# Substitutions in a minibinder against an ArsR family transcriptional regulator

The target was an ArsR family transcriptional regulator from Pseudomonadota.

Target sequence: MQTEPQLQEVLHALANRHRLMIIRWLADPKAHFPIQRDGDLTEDGVCVSFITDKTGLSQPTVTTHMQVLAKAGLVIPTRIKNWVYYRLNDAVAEQFLGELGALLRRS

Starting binder sequence: MDEIEEVIEKLFDLLDNIEKPDDEDDYKIVFVELLKLLYPDAPDEELQKLFRKVKKRYKRRRRKD

All structures and binding effects are computational predictions; nothing was measured experimentally.

## Lys10Arg and Tyr27Met

Substituting Lys10Arg in binder helix 1 and Tyr27Met in helix 2 was computed to be favorable. The starting binder could not be placed reliably on the target, but this candidate could. Its Arg10 lay against target Leu104 and hydrogen-bonded to the backbone of target Leu104 and Arg106, while Met27 made no lasting contact. Arginine offers more hydrogen-bond donors than lysine, which may explain the gain, although neither substitution was tested alone. Both were carried forward.

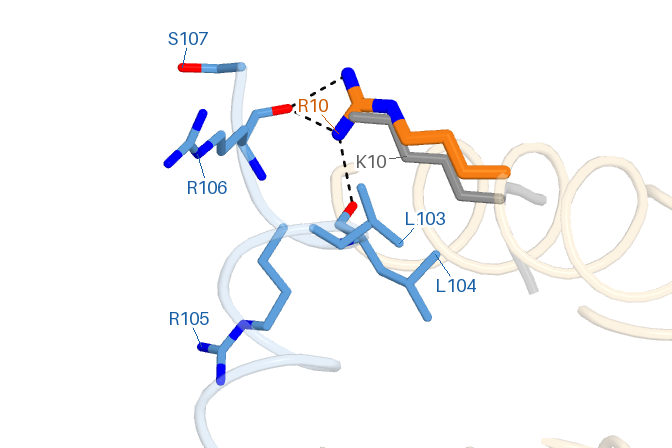
Lys10Arg near target Leu104 and Arg106, with the old side chain in gray, the new one in orange and target residues in blue. Here and below, any dashes link polar atoms that lie close in one sampled model; the text follows the consensus of the predictions, so the two can differ.

## Arg10Leu and Val30Thr

Against the best design so far, Arg10Leu with Val30Thr was computed to be strongly unfavorable, and the binder's position became uncertain. Leucine cannot make the side-chain hydrogen bonds of Arg10. Binder Val30, in helix 2, had rested against target Ala15, Asn16 and Leu20, a largely nonpolar spot that may not suit threonine's hydroxyl. The pair was dropped.

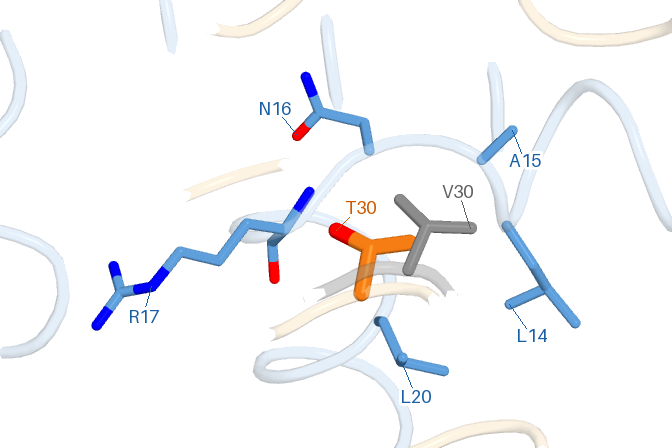
Val30Thr beside target Ala15, Asn16 and Leu20.

## Leu14Gln and Glu33Met

The Leu14Gln and Glu33Met candidate was computed to be unfavorable and was set aside. No dependable binding arrangement emerged. In helix 1, binder Leu14 had touched target Leu11 and Leu103, greasy partners for a polar glutamine. In helix 2, binder Glu33 had contacted target Leu20 and formed a salt bridge with target Arg24, which uncharged methionine cannot do.

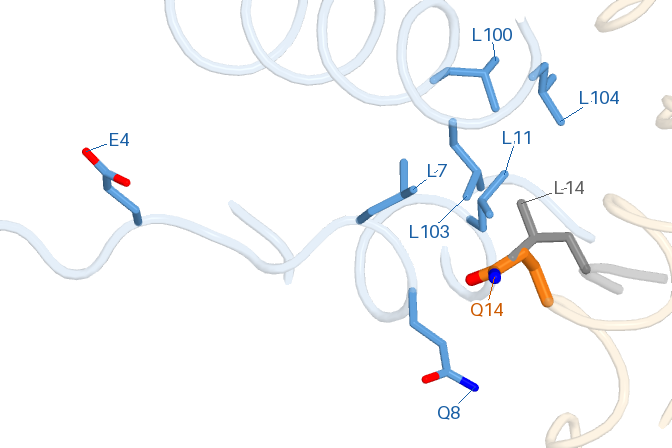
Leu14Gln among target Leu11, Leu100, Leu103 and Leu104.

## Val7Ile and Leu34Ala

Combining Val7Ile with Leu34Ala was computed to be unfavorable, leaving the binding geometry unresolved. Binder Val7, in helix 1, had fitted against target Leu104 and Arg105, and binder Leu34, in helix 2, had grazed target Leu11 and Leu20. Isoleucine may have crowded the first site, or alanine may have left a gap at the second. Neither was kept.

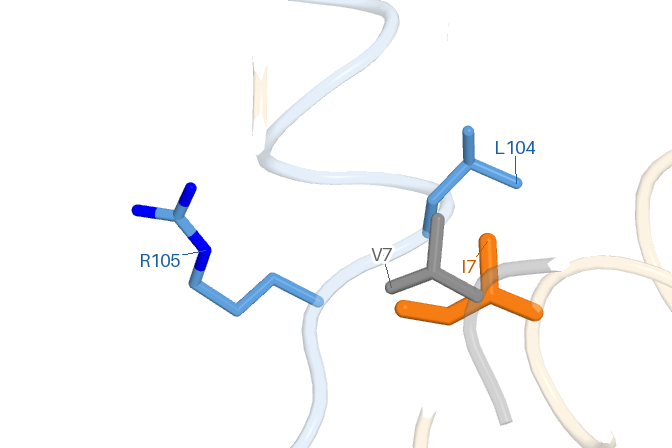
Val7Ile next to target Leu104 and Arg105.

## Glu19Leu and Glu33Arg

Glu19Leu and Glu33Arg together were computed to be highly unfavorable and were discarded. The binder again lacked a well-defined position. Its loop residue Glu19 had contacted target His12. At position 33, arginine replaced the acidic partner of target Arg24 with a positive charge, plausibly turning attraction into repulsion. Like methionine, it could not preserve the salt bridge.

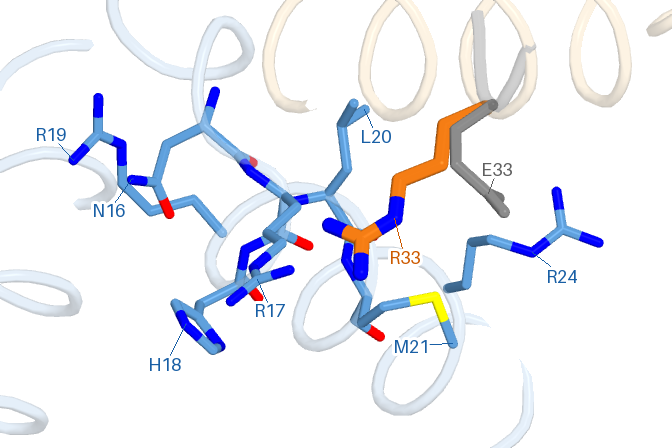
Glu33Arg, with the candidate overlaid on the earlier design's pose, near target Leu20 and Arg24.

## Arg10Trp and Pro21Ile

The effect of Arg10Trp with Pro21Ile was computed to be markedly unfavorable, and the modelled complex was unreliable. Binder Pro21, in the loop after helix 1, had made no persistent target contact. Tryptophan, like leucine, probably could not reproduce the hydrogen bonds from Arg10 to the target backbone. The best design so far stood.

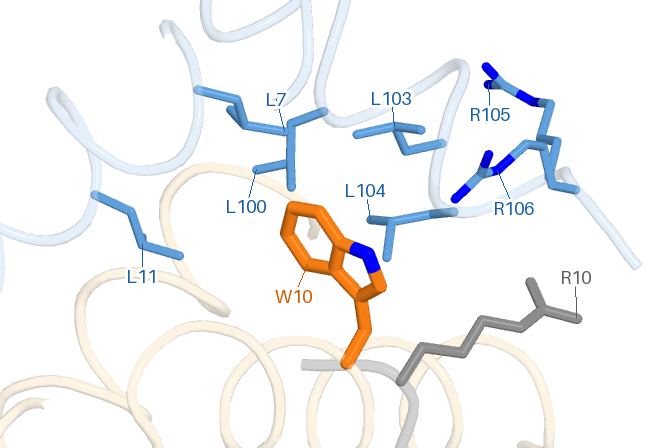
Arg10Trp near target Leu103, Leu104 and Arg106.

## Ile29Val and Tyr39Met

Introducing Ile29Val and Tyr39Met was computed to be unfavorable, with no trustworthy placement of the binder. Binder Ile29, in helix 2, had leaned on target Arg17, and Tyr39, in the following loop, had brushed target Arg105. Valine offers less surface for an arginine's long side chain to lie against, which may have contributed. The candidate was not retained.

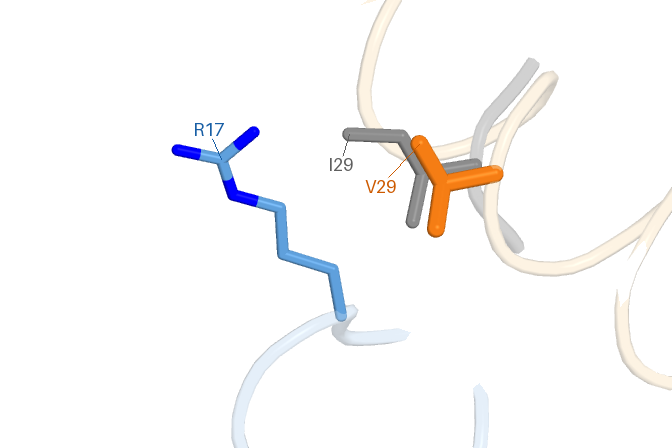
Ile29Val beside target Arg17.

## Leu37Phe and Tyr39Leu

Leu37Phe with Tyr39Leu was computed to be unfavorable and was not carried forward. The binder's placement was in doubt. Its Leu37, in helix 2, had met target Leu97, where a rigid phenylalanine ring may fit less well. Alternatively, losing the Tyr39 ring near target Arg105 may have mattered, as in the preceding candidate.

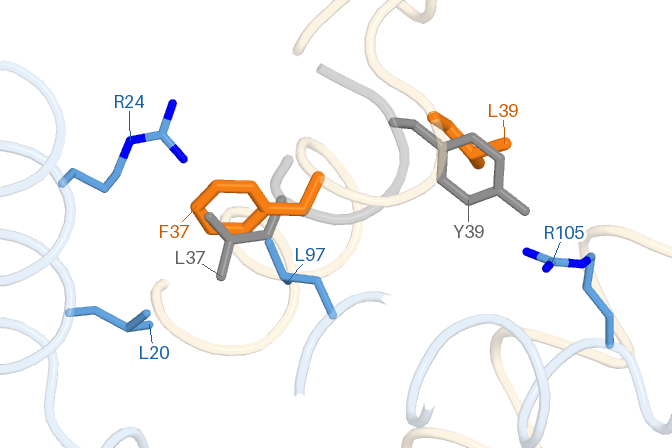
Leu37Phe and Tyr39Leu with target Leu20, Arg24, Leu97 and Arg105.

## Glu6Arg and Glu19Gly

Glu6Arg with Glu19Gly was computed to be favorable, and this candidate became the best design so far. Binder position 6, in helix 1, had no sustained target contact with either side chain. Gly19 gave up the glutamate's contact with target His12 and lightly touched target Ala15, while binder Tyr39 gained a hydrogen bond to target Arg105. Glycine may have let the loop settle differently, but the contacts did not clearly explain the gain.

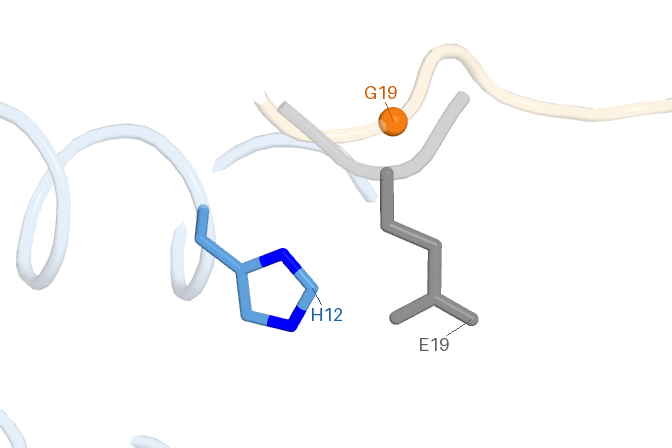
Glu19Gly near target His12.

## Ile18Ala and Leu38Val

Relative to this new design, Ile18Ala with Leu38Val was computed to be unfavorable and was dropped. At the end of binder helix 1, Ala18 kept the isoleucine's contacts with target Gln8, Leu11 and His12 and added a backbone hydrogen bond to His12. At the end of helix 2, Val38 kept a backbone hydrogen bond to target Arg105 but rested on that residue instead of target Leu100. Binder Leu34 also left target Leu20, and the Tyr39 hydrogen bond disappeared. The smaller side chains may have loosened the fit.

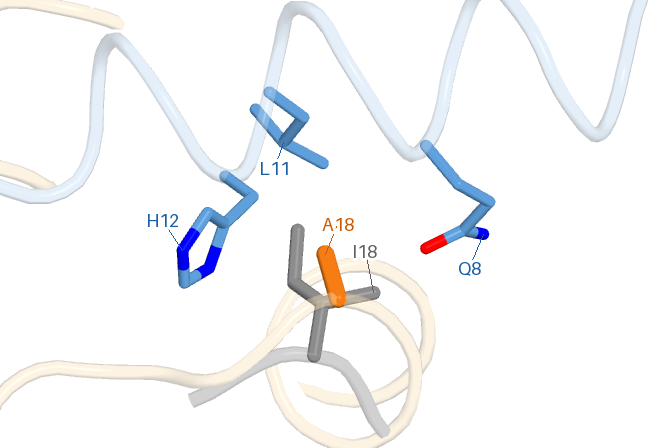
Ile18Ala with target Gln8, Leu11 and His12.

## Lys20Gln and Leu38Val

Pairing Lys20Gln with Leu38Val was computed to be unfavorable, so neither was adopted. Binder loop position 20 did not engage the target before or after. Val38 touched target Leu100 and Arg105 and kept its backbone hydrogen bond, but the contact between binder Leu34 and target Leu20 was lost again, as was the Tyr39 hydrogen bond. The shorter, branched valine may have altered how helix 2 sat.

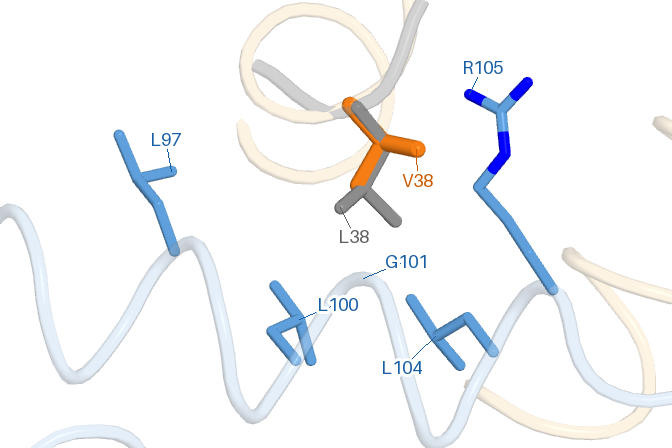
Leu38Val near target Leu97, Leu100 and Arg105.

## Val7Ala and Ile18Ala

Val7Ala with Ile18Ala was computed to be roughly neutral, and the best design so far was unchanged. Binder Ala7 still reached target Leu104 but no longer Arg105. Ala18 kept the isoleucine's partners and added a backbone hydrogen bond to target His12. The Tyr39 hydrogen bond was lost, while binder Pro21 gained contact with target Ala15, and binder Leu38 with target Gly101 and Leu104. These changes may have offset one another.

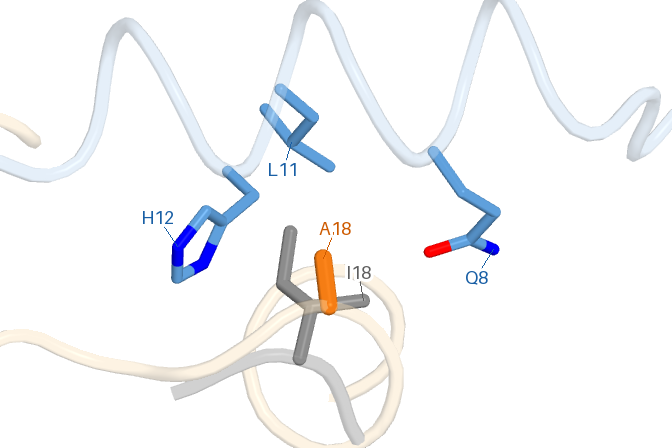
Ile18Ala beside target Gln8, Leu11 and His12.

## Ile8Ala and Lys36His

The combination of Ile8Ala and Lys36His was computed to be strongly favorable, and both were carried forward. Binder position 8, in helix 1, had no regular target contact in either form. Binder Lys36, in helix 2, had placed a positive charge near target Arg24. The mostly uncharged histidine made no lasting contact and probably relieved that repulsion, though Ala8 may also have contributed.

Elsewhere, binder Pro21 met target Ala15, and binder Leu38 reached target Leu97. Binder Ile18 lost contact with target Gln8, and Tyr39 lost its hydrogen bond and close contact with target Arg105, suggesting that these were dispensable.

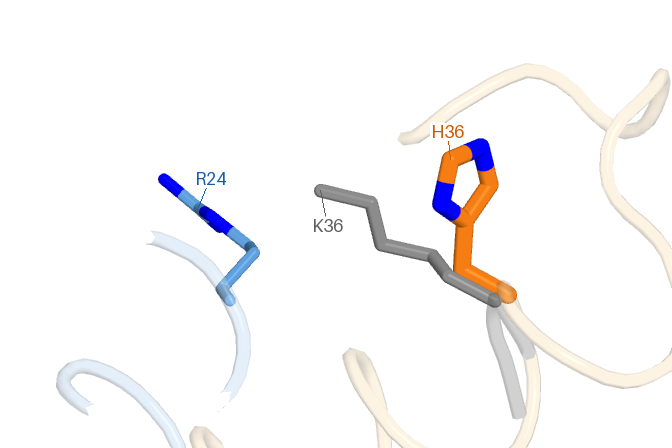
Lys36His near target Arg24.

## Lys20Gln and Leu38Val with Ala8 and His36

On the updated design, Lys20Gln with Leu38Val was computed to be unfavorable and was again set aside. Binder Gln20, like the lysine, only skimmed target His12 and Ala15. Val38 retained target Leu100 and the backbone hydrogen bond to target Arg105 but lost target Leu97, consistent with a shorter reach into this nonpolar patch.

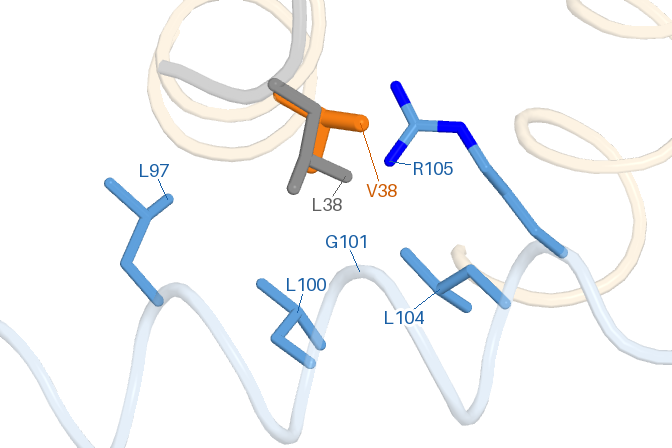
Leu38Val with target Leu97, Leu100 and Arg105.

## Ile18Ala and Lys20Gln

Ile18Ala together with Lys20Gln was computed to be unfavorable. Binder Ile18 had contacted target Leu11 and His12, whereas Ala18 held no consistent contact. Gln20 settled against target His12, but binder Glu33 and Leu34 both lost contact with target Leu20. The weaker predicted binding may reflect these losses along both helices, and the pair was not kept.

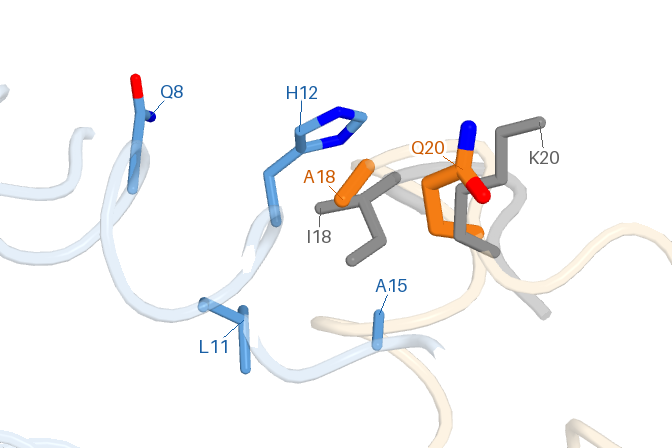
Ile18Ala and Lys20Gln near target Leu11, His12 and Ala15.

## Val7Ala and Ile18Ala with Ala8 and His36

In this background, Val7Ala with Ile18Ala was computed to be strongly unfavorable and was discarded. Binder Ala7 again lost target Arg105, while Ala18 kept target Leu11 and His12 and added a backbone hydrogen bond to His12. Binder Leu34 left target Leu20, and binder Leu38 left target Leu97. New contacts, including a salt bridge from binder Asp23 to target Arg17, evidently did not compensate. The pair had been neutral earlier, so a third alanine in helix 1, Ala8, may have left too little bulk to maintain the fit.

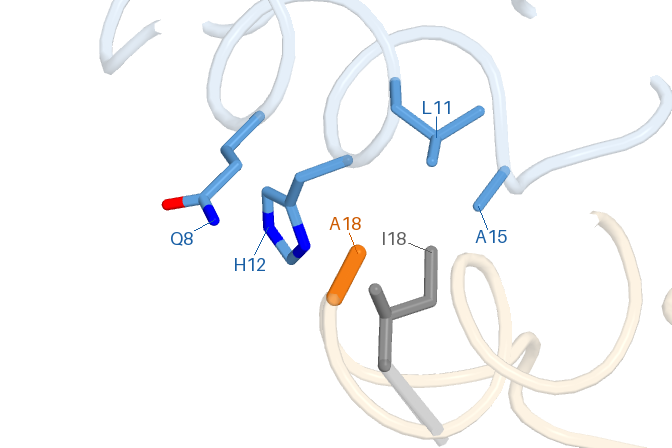
Val7Ala's partner substitution, Ile18Ala, near target Leu11, His12 and Ala15.

## Leu38Val and Tyr39Phe

Leu38Val with Tyr39Phe was computed to be unfavorable, leaving the best design so far in place. Binder Phe39 lay more fully against target Arg105 than the tyrosine had. Val38 kept its backbone hydrogen bond but lost both target Leu97 and Leu100, which probably outweighed any benefit.

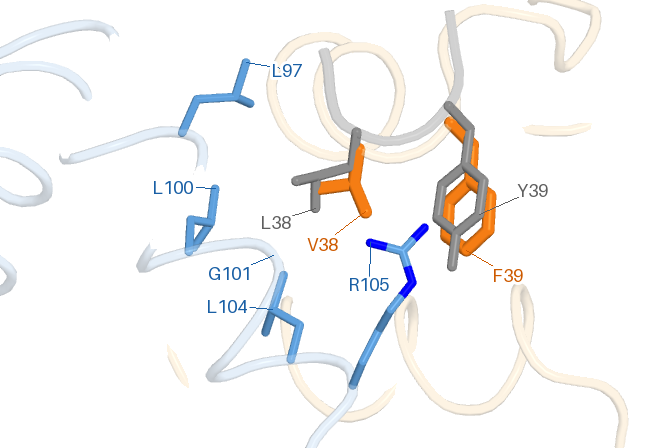
Leu38Val and Tyr39Phe near target Leu97, Leu100 and Arg105.

## Pro21Ile and Asp44Lys

Pro21Ile with Asp44Lys was computed to make little difference and was not adopted. Binder Ile21 touched target Ala15, as the proline had. In helix 3, Asp44 had not engaged the target, whereas Lys44 brought a positive charge near target Arg24. Any repulsion may have been balanced by new contacts from binder Ile18, Glu33 and Leu37 to target Ala15, Met21 and Leu97, respectively.

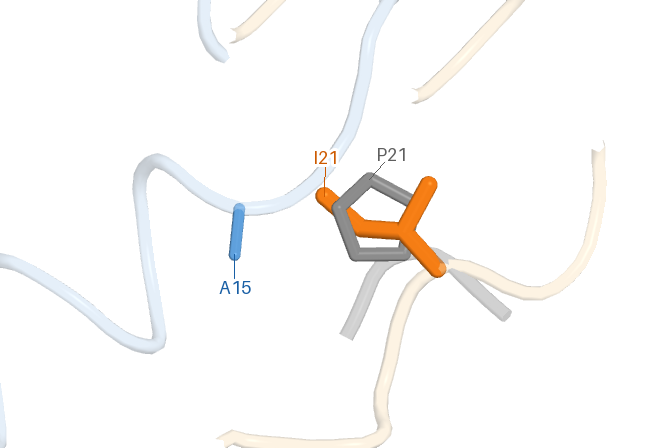
Pro21Ile next to target Ala15.

## Pro21Ile and Leu38Val

The Pro21Ile and Leu38Val candidate was computed to be highly unfavorable and was dropped. Binder Ile21 kept its contact with target Ala15. Val38 exchanged target Leu97 for Gly101 while retaining Leu100 and the backbone hydrogen bond. Binder Arg10 and Ile18 gained contacts with target Arg106 and Ala15, respectively. Because Ile21 had been tolerated alongside Lys44, Val38 was the likelier cause, although the contacts did not explain the size of the penalty.

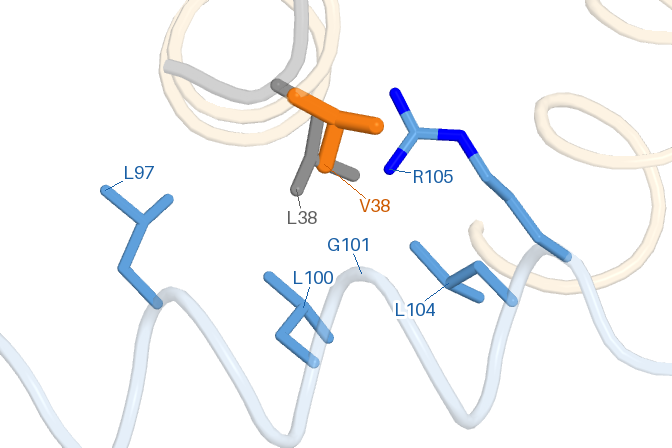
Leu38Val among target Leu97, Leu100, Gly101 and Arg105.

## Final design and target preferences

The best design overall carried Glu6Arg, Ile8Ala, Lys10Arg, Glu19Gly, Tyr27Met and Lys36His. Together these were computed to be strongly favorable relative to the start, and the interface was predicted with confidence.

Final binder sequence: MDEIERVAERLFDLLDNIGKPDDEDDMKIVFVELLHLLYPDAPDEELQKLFRKVKKRYKRRRRKD

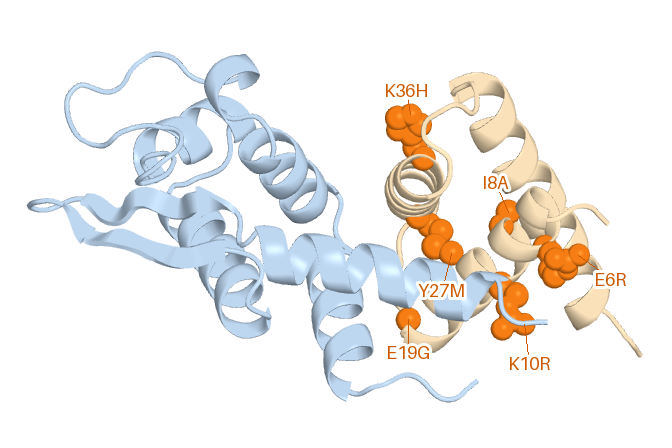
The final complex, with the target in pale blue, the binder in pale orange and side chains that differ from the start as orange spheres.

The predictions favored a nonpolar core across two binder helices, although substitutions came in pairs and single-position preferences remain inferences. In helix 1, binder Val7 and Leu11 covered target Leu104, while Leu14 and Ile18 covered target Leu11. In helix 2, Val30 and Leu34 met target Leu20, and Leu38 reached target Leu97 and Leu100. Leucine was preferred at binder position 38, since every candidate with valine there was computed to be unfavorable.

Around this core, the predictions favored arginine at binder position 10, hydrogen-bonding to the backbone of target Leu104. They also favored acidic partners for the target's arginines: binder Glu3 for Arg105, Asp26 for Arg17 and Glu33 for Arg24, of which only Glu33 was varied. They argued against shrinking several core side chains or making them polar, replacing Arg10 with a hydrophobic residue, and placing a positive charge at binder position 33 or 36, near target Arg24.